The starting design was a nanobody (VHH) that lay against the C-terminal strands and loops of its target, a sequence from a *Penicillium* receptor L-domain-containing protein. All structures and binding effects described here came from computed models of the complex, not from measurement.

Target sequence: MRIVSAWQKAVAKSDACSSSVTISSQSDADKLSSCDRLDGSITISSSINGLLTINNVEEIKGALIAEGVSELTNPFVPDLESVQGGITLSNLNSLTTITMDALSQVSSSVLITGNPQLKTLGFQDLEKVEGQWELAG

Starting design: QVQLQESGGGLVQAGGSLRLSCAASGSIDDIDITTWYRQAPGKQREWVATMFGNGRKLYASSVEGRFTLSRDNAKNTVYLQMNSLKPEDTAVYYCNLALDPEYYWGQGTQVTVSS

Folding the sequences together gives this model.
Amino acid sequence: MRIVSAWQKAVAKSDACSSSVTISSQSDADKLSSCDRLDGSITISSSINGLLTINNVEEIKGALIAEGVSELTNPFVPDLESVQGGITLSNLNSLTTITMDALSQVSSSVLITGNPQLKTLGFQDLEKVEGQWELAG
Amino acid sequence: QVQLQESGGGLVQAGGSLRLSCAASGSIDDIDITTWYRQAPGKQREWVATMFGNGRKLYASSVEGRFTLSRDNAKNTVYLQMNSLKPEDTAVYYCNLALDPEYYWGQGTQVTVSS
């Protein structure tokens, strides 16, 4: 499996994995499942509601961004291990749960602000934030 | 209702130590996150250190190695041990407690480090 994983990583660096992505549907997120590494940023569009699942992505070299996505309740990103460009989850009126339990390192800031319904932060393995950490309602 | 009380600030010589306390009163049923911030006059509030409910700790690079978080669960208190203090550490220190569903802030405690 690990040798196959190295092959899959090389194959997963196709054009789809080398640019920034705006996710406007679960189908858009599902297209990222072939990318264990994304060279760009992920932006979650205001059209997303409820649970958004992003499987198999282990590294984002850009940022992970959701701002003003009023119906998003849970970004479920279970395999994510690192983010280089930072995480911004702001003004998400329906957000209750963040699930990133494999995330260990963020090379920039983690800004989680203006999320009045937020109950659960799934950062079980988080060990390092190189920028600022901000958690405010 | 939860209330936070910071204490332990004061005036200290460079190279000295202080221990700040962030004491919470009330019933706590969910995993909480305690964060220390500081703000010097004319500057933006900056992050200092964070403790998660599972005991995991994060530190800003400017304080790593000098400041240490600890917790006394029996007293619902998080401590920030500040060693090797520098004049640059002079600020009002605030604790923030994130509890489901609320965020609570203390009033702040002044730390002044003289050269």

Numbering is sequential along each chain rather than by an antibody scheme, and every residue numbered above 115 belongs to the target. The binder's Trp47, Thr50 and Phe52 gathered around target Trp133, while its Ile33, Ala98 and Tyr103 met target Leu135. Arg56 and Leu58 of CDR2 lay along the target loop around Leu126, and framework residues Arg45 and Glu64 formed salt bridges with target Glu134 and Lys128, respectively. Each round was compared with the parent sequence, meaning the best design up to that point.

The first round changed alanine 98 to phenylalanine in CDR3, where the alanine had rested against target Leu135. Predicted binding after this change was stronger, and Phe98 was carried forward. Its partner was still Leu135, so the gain probably came from a large nonpolar ring covering that leucine more fully than a methyl group could.

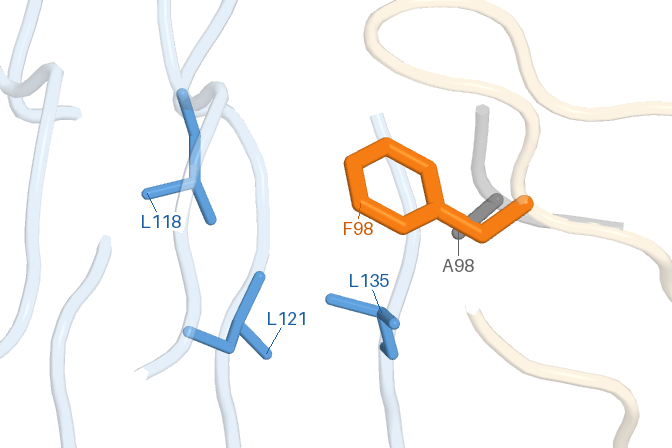
Alanine 98 to phenylalanine, with the old side chain in gray, the new one in orange and target Leu118, Leu121 and Leu135 in blue. These views use one predicted model apiece and draw its polar contacts as dashes; only those that persist from model to model count as bonds in the text.

Round two changed aspartate 29 to serine, at a CDR1 position with no consistent target contact. By the model's reckoning, the variant was about as good a binder as the parent sequence, which was retained. The serine found no partner either, suggesting that the charge here mattered little.

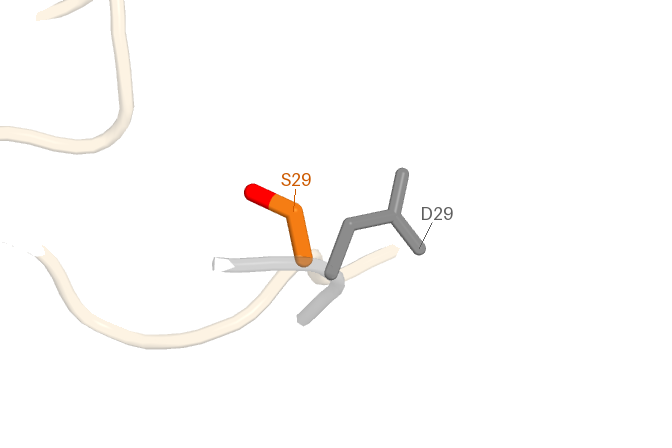
Aspartate 29 to serine, with no target residue near enough to be drawn.

Round three changed threonine 35 to tyrosine in CDR1, where the threonine had only grazed target Trp133. This yielded a far looser predicted binder and was discarded. The variant could not be placed reliably on the target, possibly because a bulky ring did not fit beside the tryptophan.

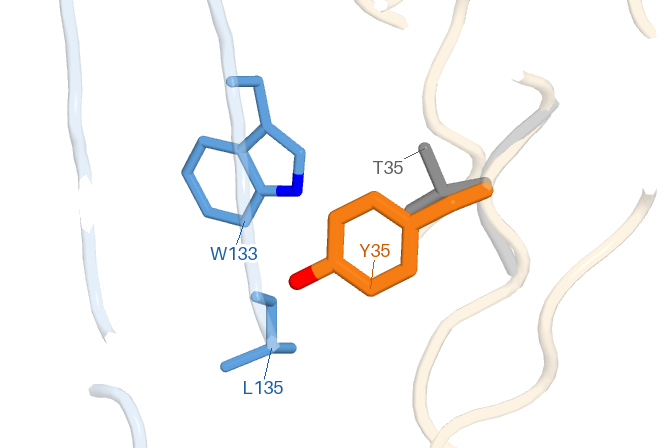
Threonine 35 to tyrosine, laid onto the earlier pose beside target Trp133 and Leu135.

Round four combined phenylalanine 98 to glycine with tyrosine 103 to leucine. Both CDR3 rings had touched target Leu135, and the tyrosine also reached Ala136 and Gly137. Against the target, the modelled variant performed worse than the parent sequence. Gly98 scarcely reached Leu135, Leu103 had no stable contact, and binder Asp100 left target Lys119. New contacts from binder Phe52, Asn54 and Leu99 to target Phe123, Gln124 and Leu118, respectively, apparently did not compensate, though the cost could not be divided between the two changes.

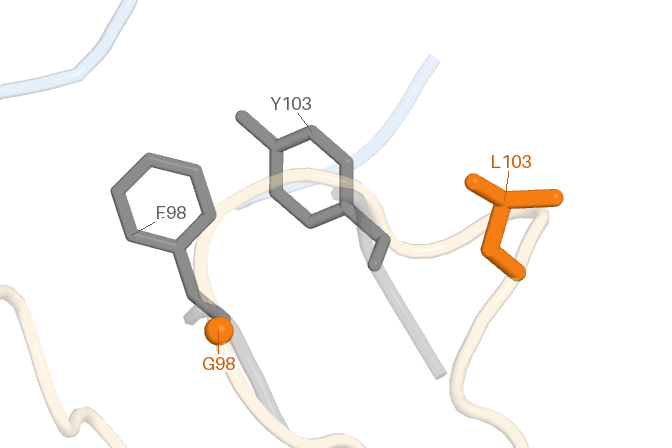
Phenylalanine 98 to glycine and tyrosine 103 to leucine, with the old binder laid onto the new pose and no target residue near enough to be drawn.

Round five paired arginine 56 to proline with phenylalanine 98 to leucine. The arginine had hydrogen-bonded to the backbone of target Gln124 and lain against Asp125 and Leu126, while the phenylalanine covered Leu135. With both applied, binding was predicted to fall sharply. Pro56 touched Gln124 without the bond, Leu98 stayed on Leu135, and binder Phe52 gained target Phe123, but framework Tyr37 lost its hydrogen bond to the Leu135 backbone. Proline's inability to donate a hydrogen bond and leucine's smaller surface may both have contributed.

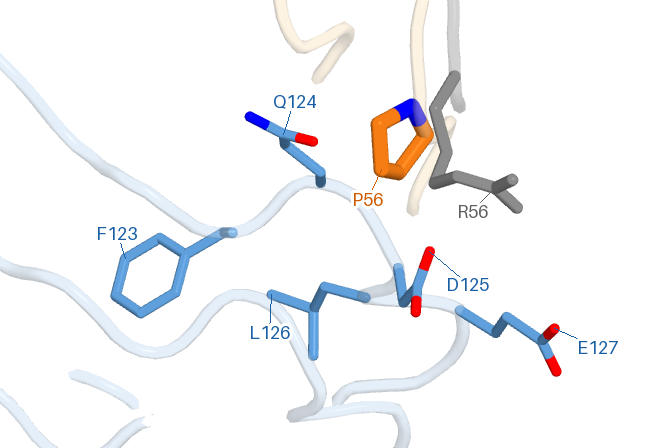
Arginine 56 to proline beside the target loop from Phe123 to Glu127.

Round six changed phenylalanine 98 to glutamine, again replacing the ring on target Leu135. The prediction was a poorer binder than the parent sequence. Glutamine still reached Leu135, but a polar amide was presumably a less suitable neighbour for that hydrocarbon side chain.

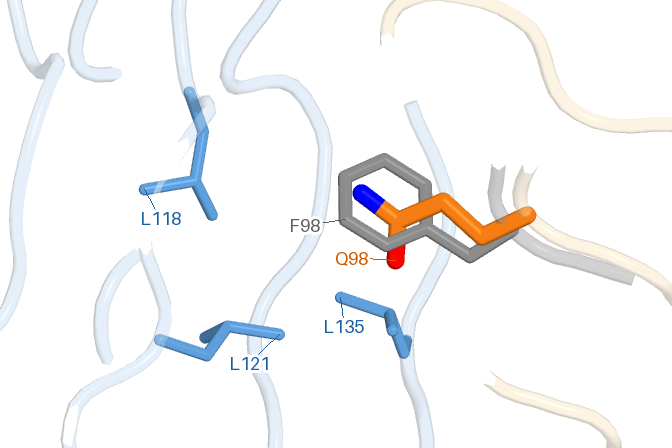
Phenylalanine 98 to glutamine near target Leu118, Leu121 and Leu135.

Round seven changed leucine 58 to glutamine in CDR2, where the leucine had bridged target Leu126, Glu127 and Trp133. Computed binding after the change was much weaker. No dependable arrangement of the complex emerged, and a plausible cause was the introduction of a polar group between the target's leucine and tryptophan.

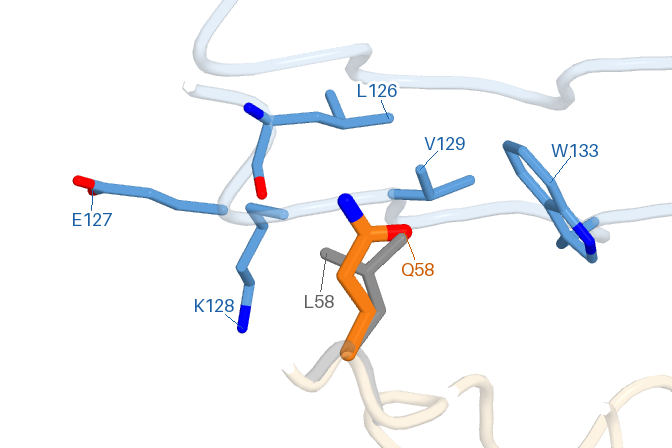
Leucine 58 to glutamine, laid onto the earlier pose near target Leu126, Glu127 and Trp133.

Round eight changed phenylalanine 52 to threonine, at a CDR2 position that leaned on target Trp133. By the model's reckoning, this was a far weaker binder than the parent sequence. Its position on the target was uncertain, but a short polar side chain probably could not replace the contact between two aromatic rings.

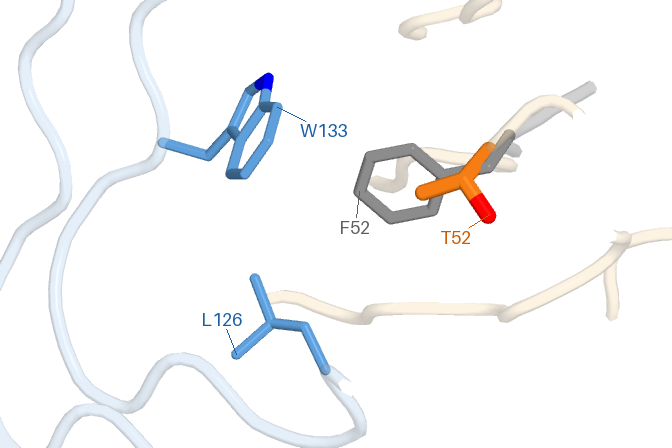
Phenylalanine 52 to threonine near target Leu126 and Trp133.

Round nine changed tyrosine 103 to histidine, where the CDR3 tyrosine had lain across target Leu135, Ala136 and Gly137. The change yielded a tighter predicted binder, and His103 joined Phe98 in the parent sequence. Histidine preserved those contacts and added a hydrogen bond to the Gly137 backbone, while binder Phe52 gained target Phe123. The smaller ring seemed to keep a flat packing surface while bringing a nitrogen within bonding reach.

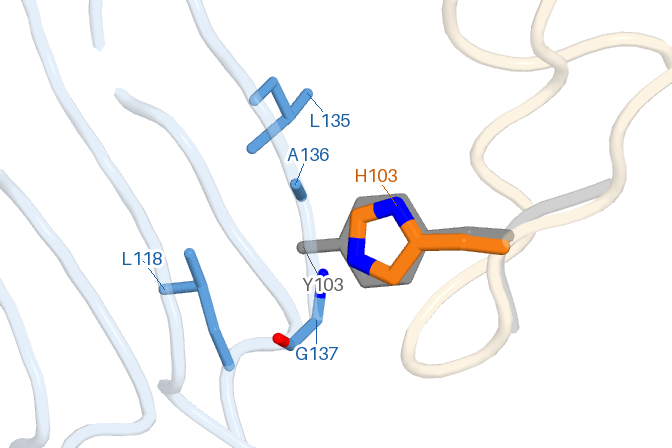
Tyrosine 103 to histidine near target Leu135, Ala136 and Gly137.

Round ten combined threonine 50 to valine with phenylalanine 52 to tyrosine in CDR2. The threonine had touched and hydrogen-bonded to target Trp133, and the phenylalanine had contacted Phe123 and Trp133. The modelled variant performed far worse than the parent sequence and had no trustworthy placement. Valine removed a bonding hydroxyl and tyrosine added a hydroxyl in largely nonpolar surroundings; either could have been responsible.

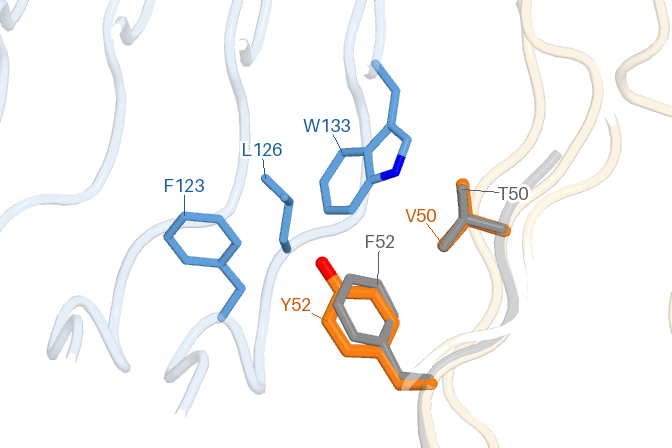
Threonine 50 to valine and phenylalanine 52 to tyrosine near target Phe123, Leu126 and Trp133.

Round eleven changed phenylalanine 52 to proline, replacing the ring that met target Phe123 and Trp133. With this change applied, binding was expected to drop steeply. The model could not settle on a complex, perhaps because proline both removed the aromatic surface and constrained the CDR2 backbone.

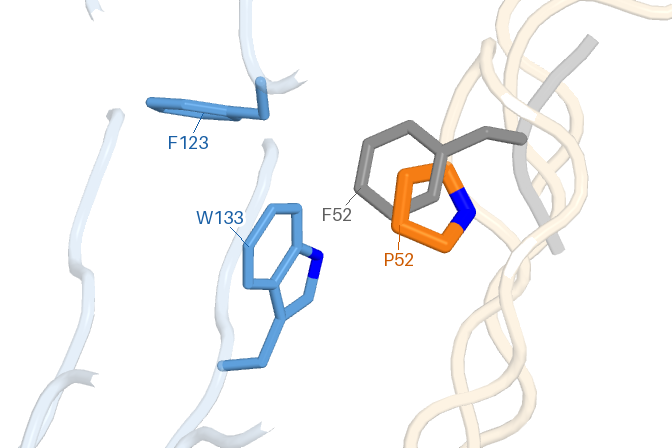
Phenylalanine 52 to proline near target Phe123 and Trp133.

Round twelve changed leucine 58 to tyrosine, at the position touching target Leu126, Glu127 and Trp133. The prediction was a much poorer binder than the parent sequence, with no reliable geometry. Taken with the glutamine result, this suggested a site suited to a nonpolar side chain of moderate size.

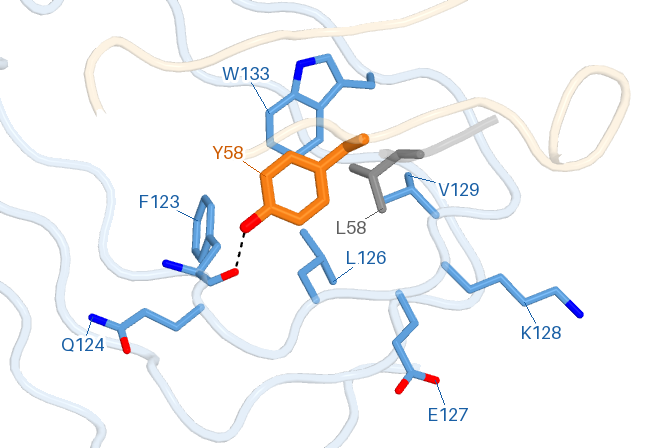
Leucine 58 to tyrosine near target Leu126, Glu127, Val129 and Trp133.

Round thirteen changed isoleucine 33 to phenylalanine in CDR1, where the isoleucine had sat against target Leu121 and Leu135. Predicted binding afterwards was far weaker, and the new contacts could not be established. Since both residues are hydrophobic, size or shape was the likelier problem.

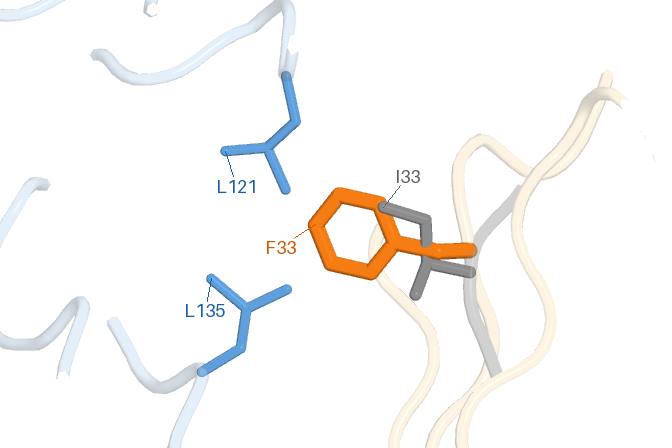
Isoleucine 33 to phenylalanine near target Leu121 and Leu135.

Round fourteen paired phenylalanine 52 to tyrosine with asparagine 54 to tyrosine in CDR2. The phenylalanine had met target Phe123 and Trp133, and the asparagine had hydrogen-bonded to Gln124. The model judged the variant a much weaker binder than the parent sequence and could not position it with confidence. Tyr52 was shared with round ten, which cast suspicion on its hydroxyl, but it was never tested alone, and replacing the asparagine with a large ring may also have been costly.

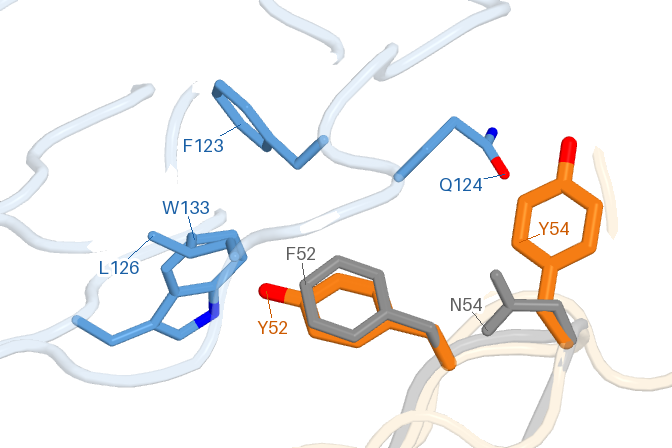
Phenylalanine 52 to tyrosine and asparagine 54 to tyrosine, laid onto the earlier pose near target Phe123, Gln124 and Trp133.

Round fifteen changed threonine 50 to methionine, replacing a residue that both touched and hydrogen-bonded to target Trp133. This yielded a looser binder in the model. Methionine met Trp133 without the bond, and binder Phe52 and Leu58 lost contact with that ring, although Ile33 gained it and Trp47 bonded to the backbone of target Gly131. The longer side chain seemed to have displaced its neighbours from the tryptophan.

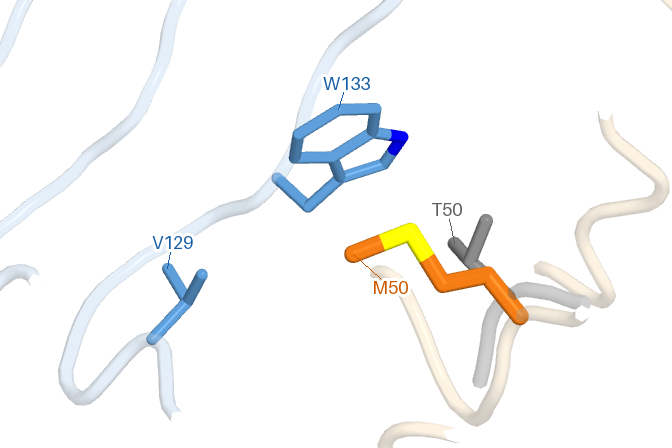
Threonine 50 to methionine near target Val129 and Trp133.

Round sixteen changed arginine 56 to threonine, where the arginine had run along target Gln124, Asp125 and Leu126 and bonded to the Gln124 backbone. Against the target, the variant was predicted to perform worse than the parent sequence. Threonine only brushed Leu126, and binder Asn54 also lost its hydrogen bond to Gln124. As with proline, the replacement was probably too short to span the loop.

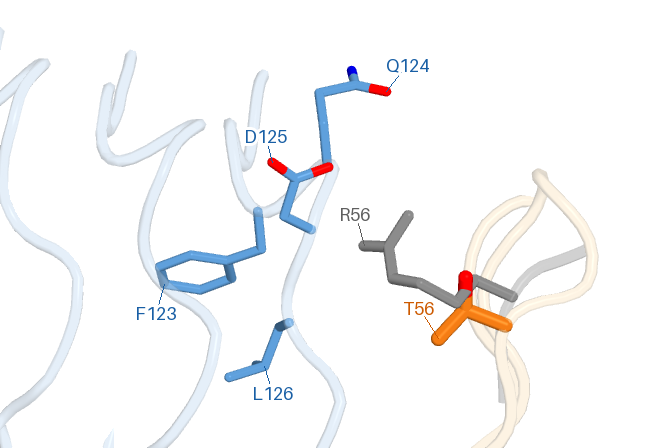
Arginine 56 to threonine beside the target loop from Phe123 to Leu126.

Round seventeen combined isoleucine 33 to valine in CDR1 with proline 101 to glycine in CDR3. The isoleucine had contacted target Leu121 and Leu135, whereas the proline only skimmed Pro116, Gln117 and Leu118. With both applied, computed binding went up, and both were carried forward. Val33 retained only Leu135, Gly101 lightly touched Leu118 and Lys119, and binder Asp100 lost Lys119, while Thr35 gained a hydrogen bond to target Trp133. A smaller side chain or a more flexible loop may have let the binder settle differently, but neither change could be credited alone.

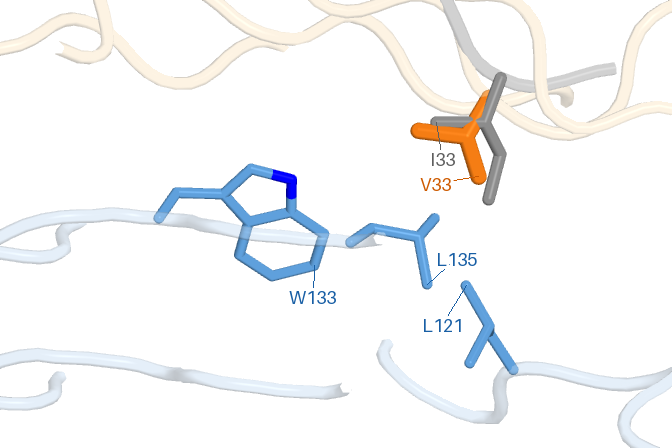
Isoleucine 33 to valine near target Leu121, Trp133 and Leu135.

Round eighteen paired lysine 57 to tyrosine with leucine 58 to isoleucine in CDR2. The lysine had hardly reached target Glu127, and the leucine had contacted Leu126, Glu127, Lys128 and Trp133. The prediction was a binder roughly on par with the parent sequence, so neither change was kept. Tyr57 remained marginal and Ile58 exchanged Lys128 for Val129, consistent with a site that accepted another aliphatic residue of the same size.

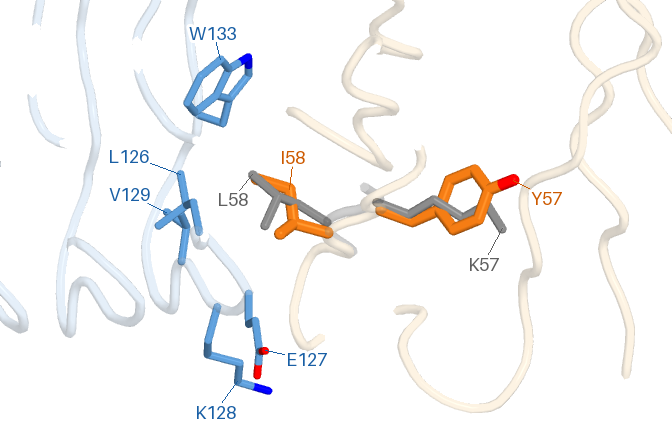
Lysine 57 to tyrosine and leucine 58 to isoleucine near target Leu126, Glu127, Lys128, Val129 and Trp133.

The best design overall came from round seventeen and carried isoleucine 33 to valine, alanine 98 to phenylalanine, proline 101 to glycine and tyrosine 103 to histidine. It was predicted to bind far better than the starting design, and its interface was modelled with confidence.

Final design: QVQLQESGGGLVQAGGSLRLSCAASGSIDDIDVTTWYRQAPGKQREWVATMFGNGRKLYASSVEGRFTLSRDNAKNTVYLQMNSLKPEDTAVYYCNLFLDGEHYWGQGTQVTVSS

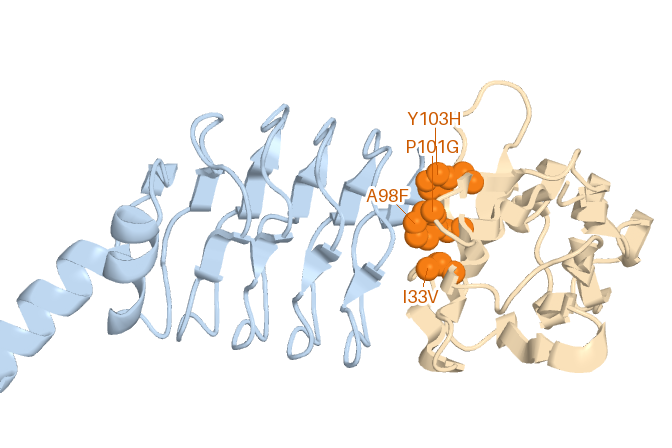
The final complex, with the target in pale blue, the binder in pale orange and the side chains that differ from the start as orange spheres.

Taken together, the predictions favored a binder that fitted closely around target Trp133 and Leu135. At Trp133, this meant phenylalanine at binder position 52, a medium aliphatic residue at 58, and small hydrogen-bonding threonines at 35 and 50. At Leu135, it meant a compact aliphatic residue at 33, histidine at 103 to bond with the Gly137 backbone, and phenylalanine at 98, which in the final complex also reached target Leu118 and Leu121. The loop around target Gln124 was best served by the long, hydrogen-bond-donating Arg56, accompanied by Asn54. Framework Trp47 and Tyr37 supplied hydrogen bonds to the target strand but were never varied.

The predictions disfavored added bulk at binder positions 33, 35, 50 and 58, glutamine at the nonpolar sites 58 and 98, loss of the ring at 52 and a shorter side chain at 56. Among the changes tried, a larger side chain improved predicted binding only at position 98, where an alanine had faced a patch of target leucines.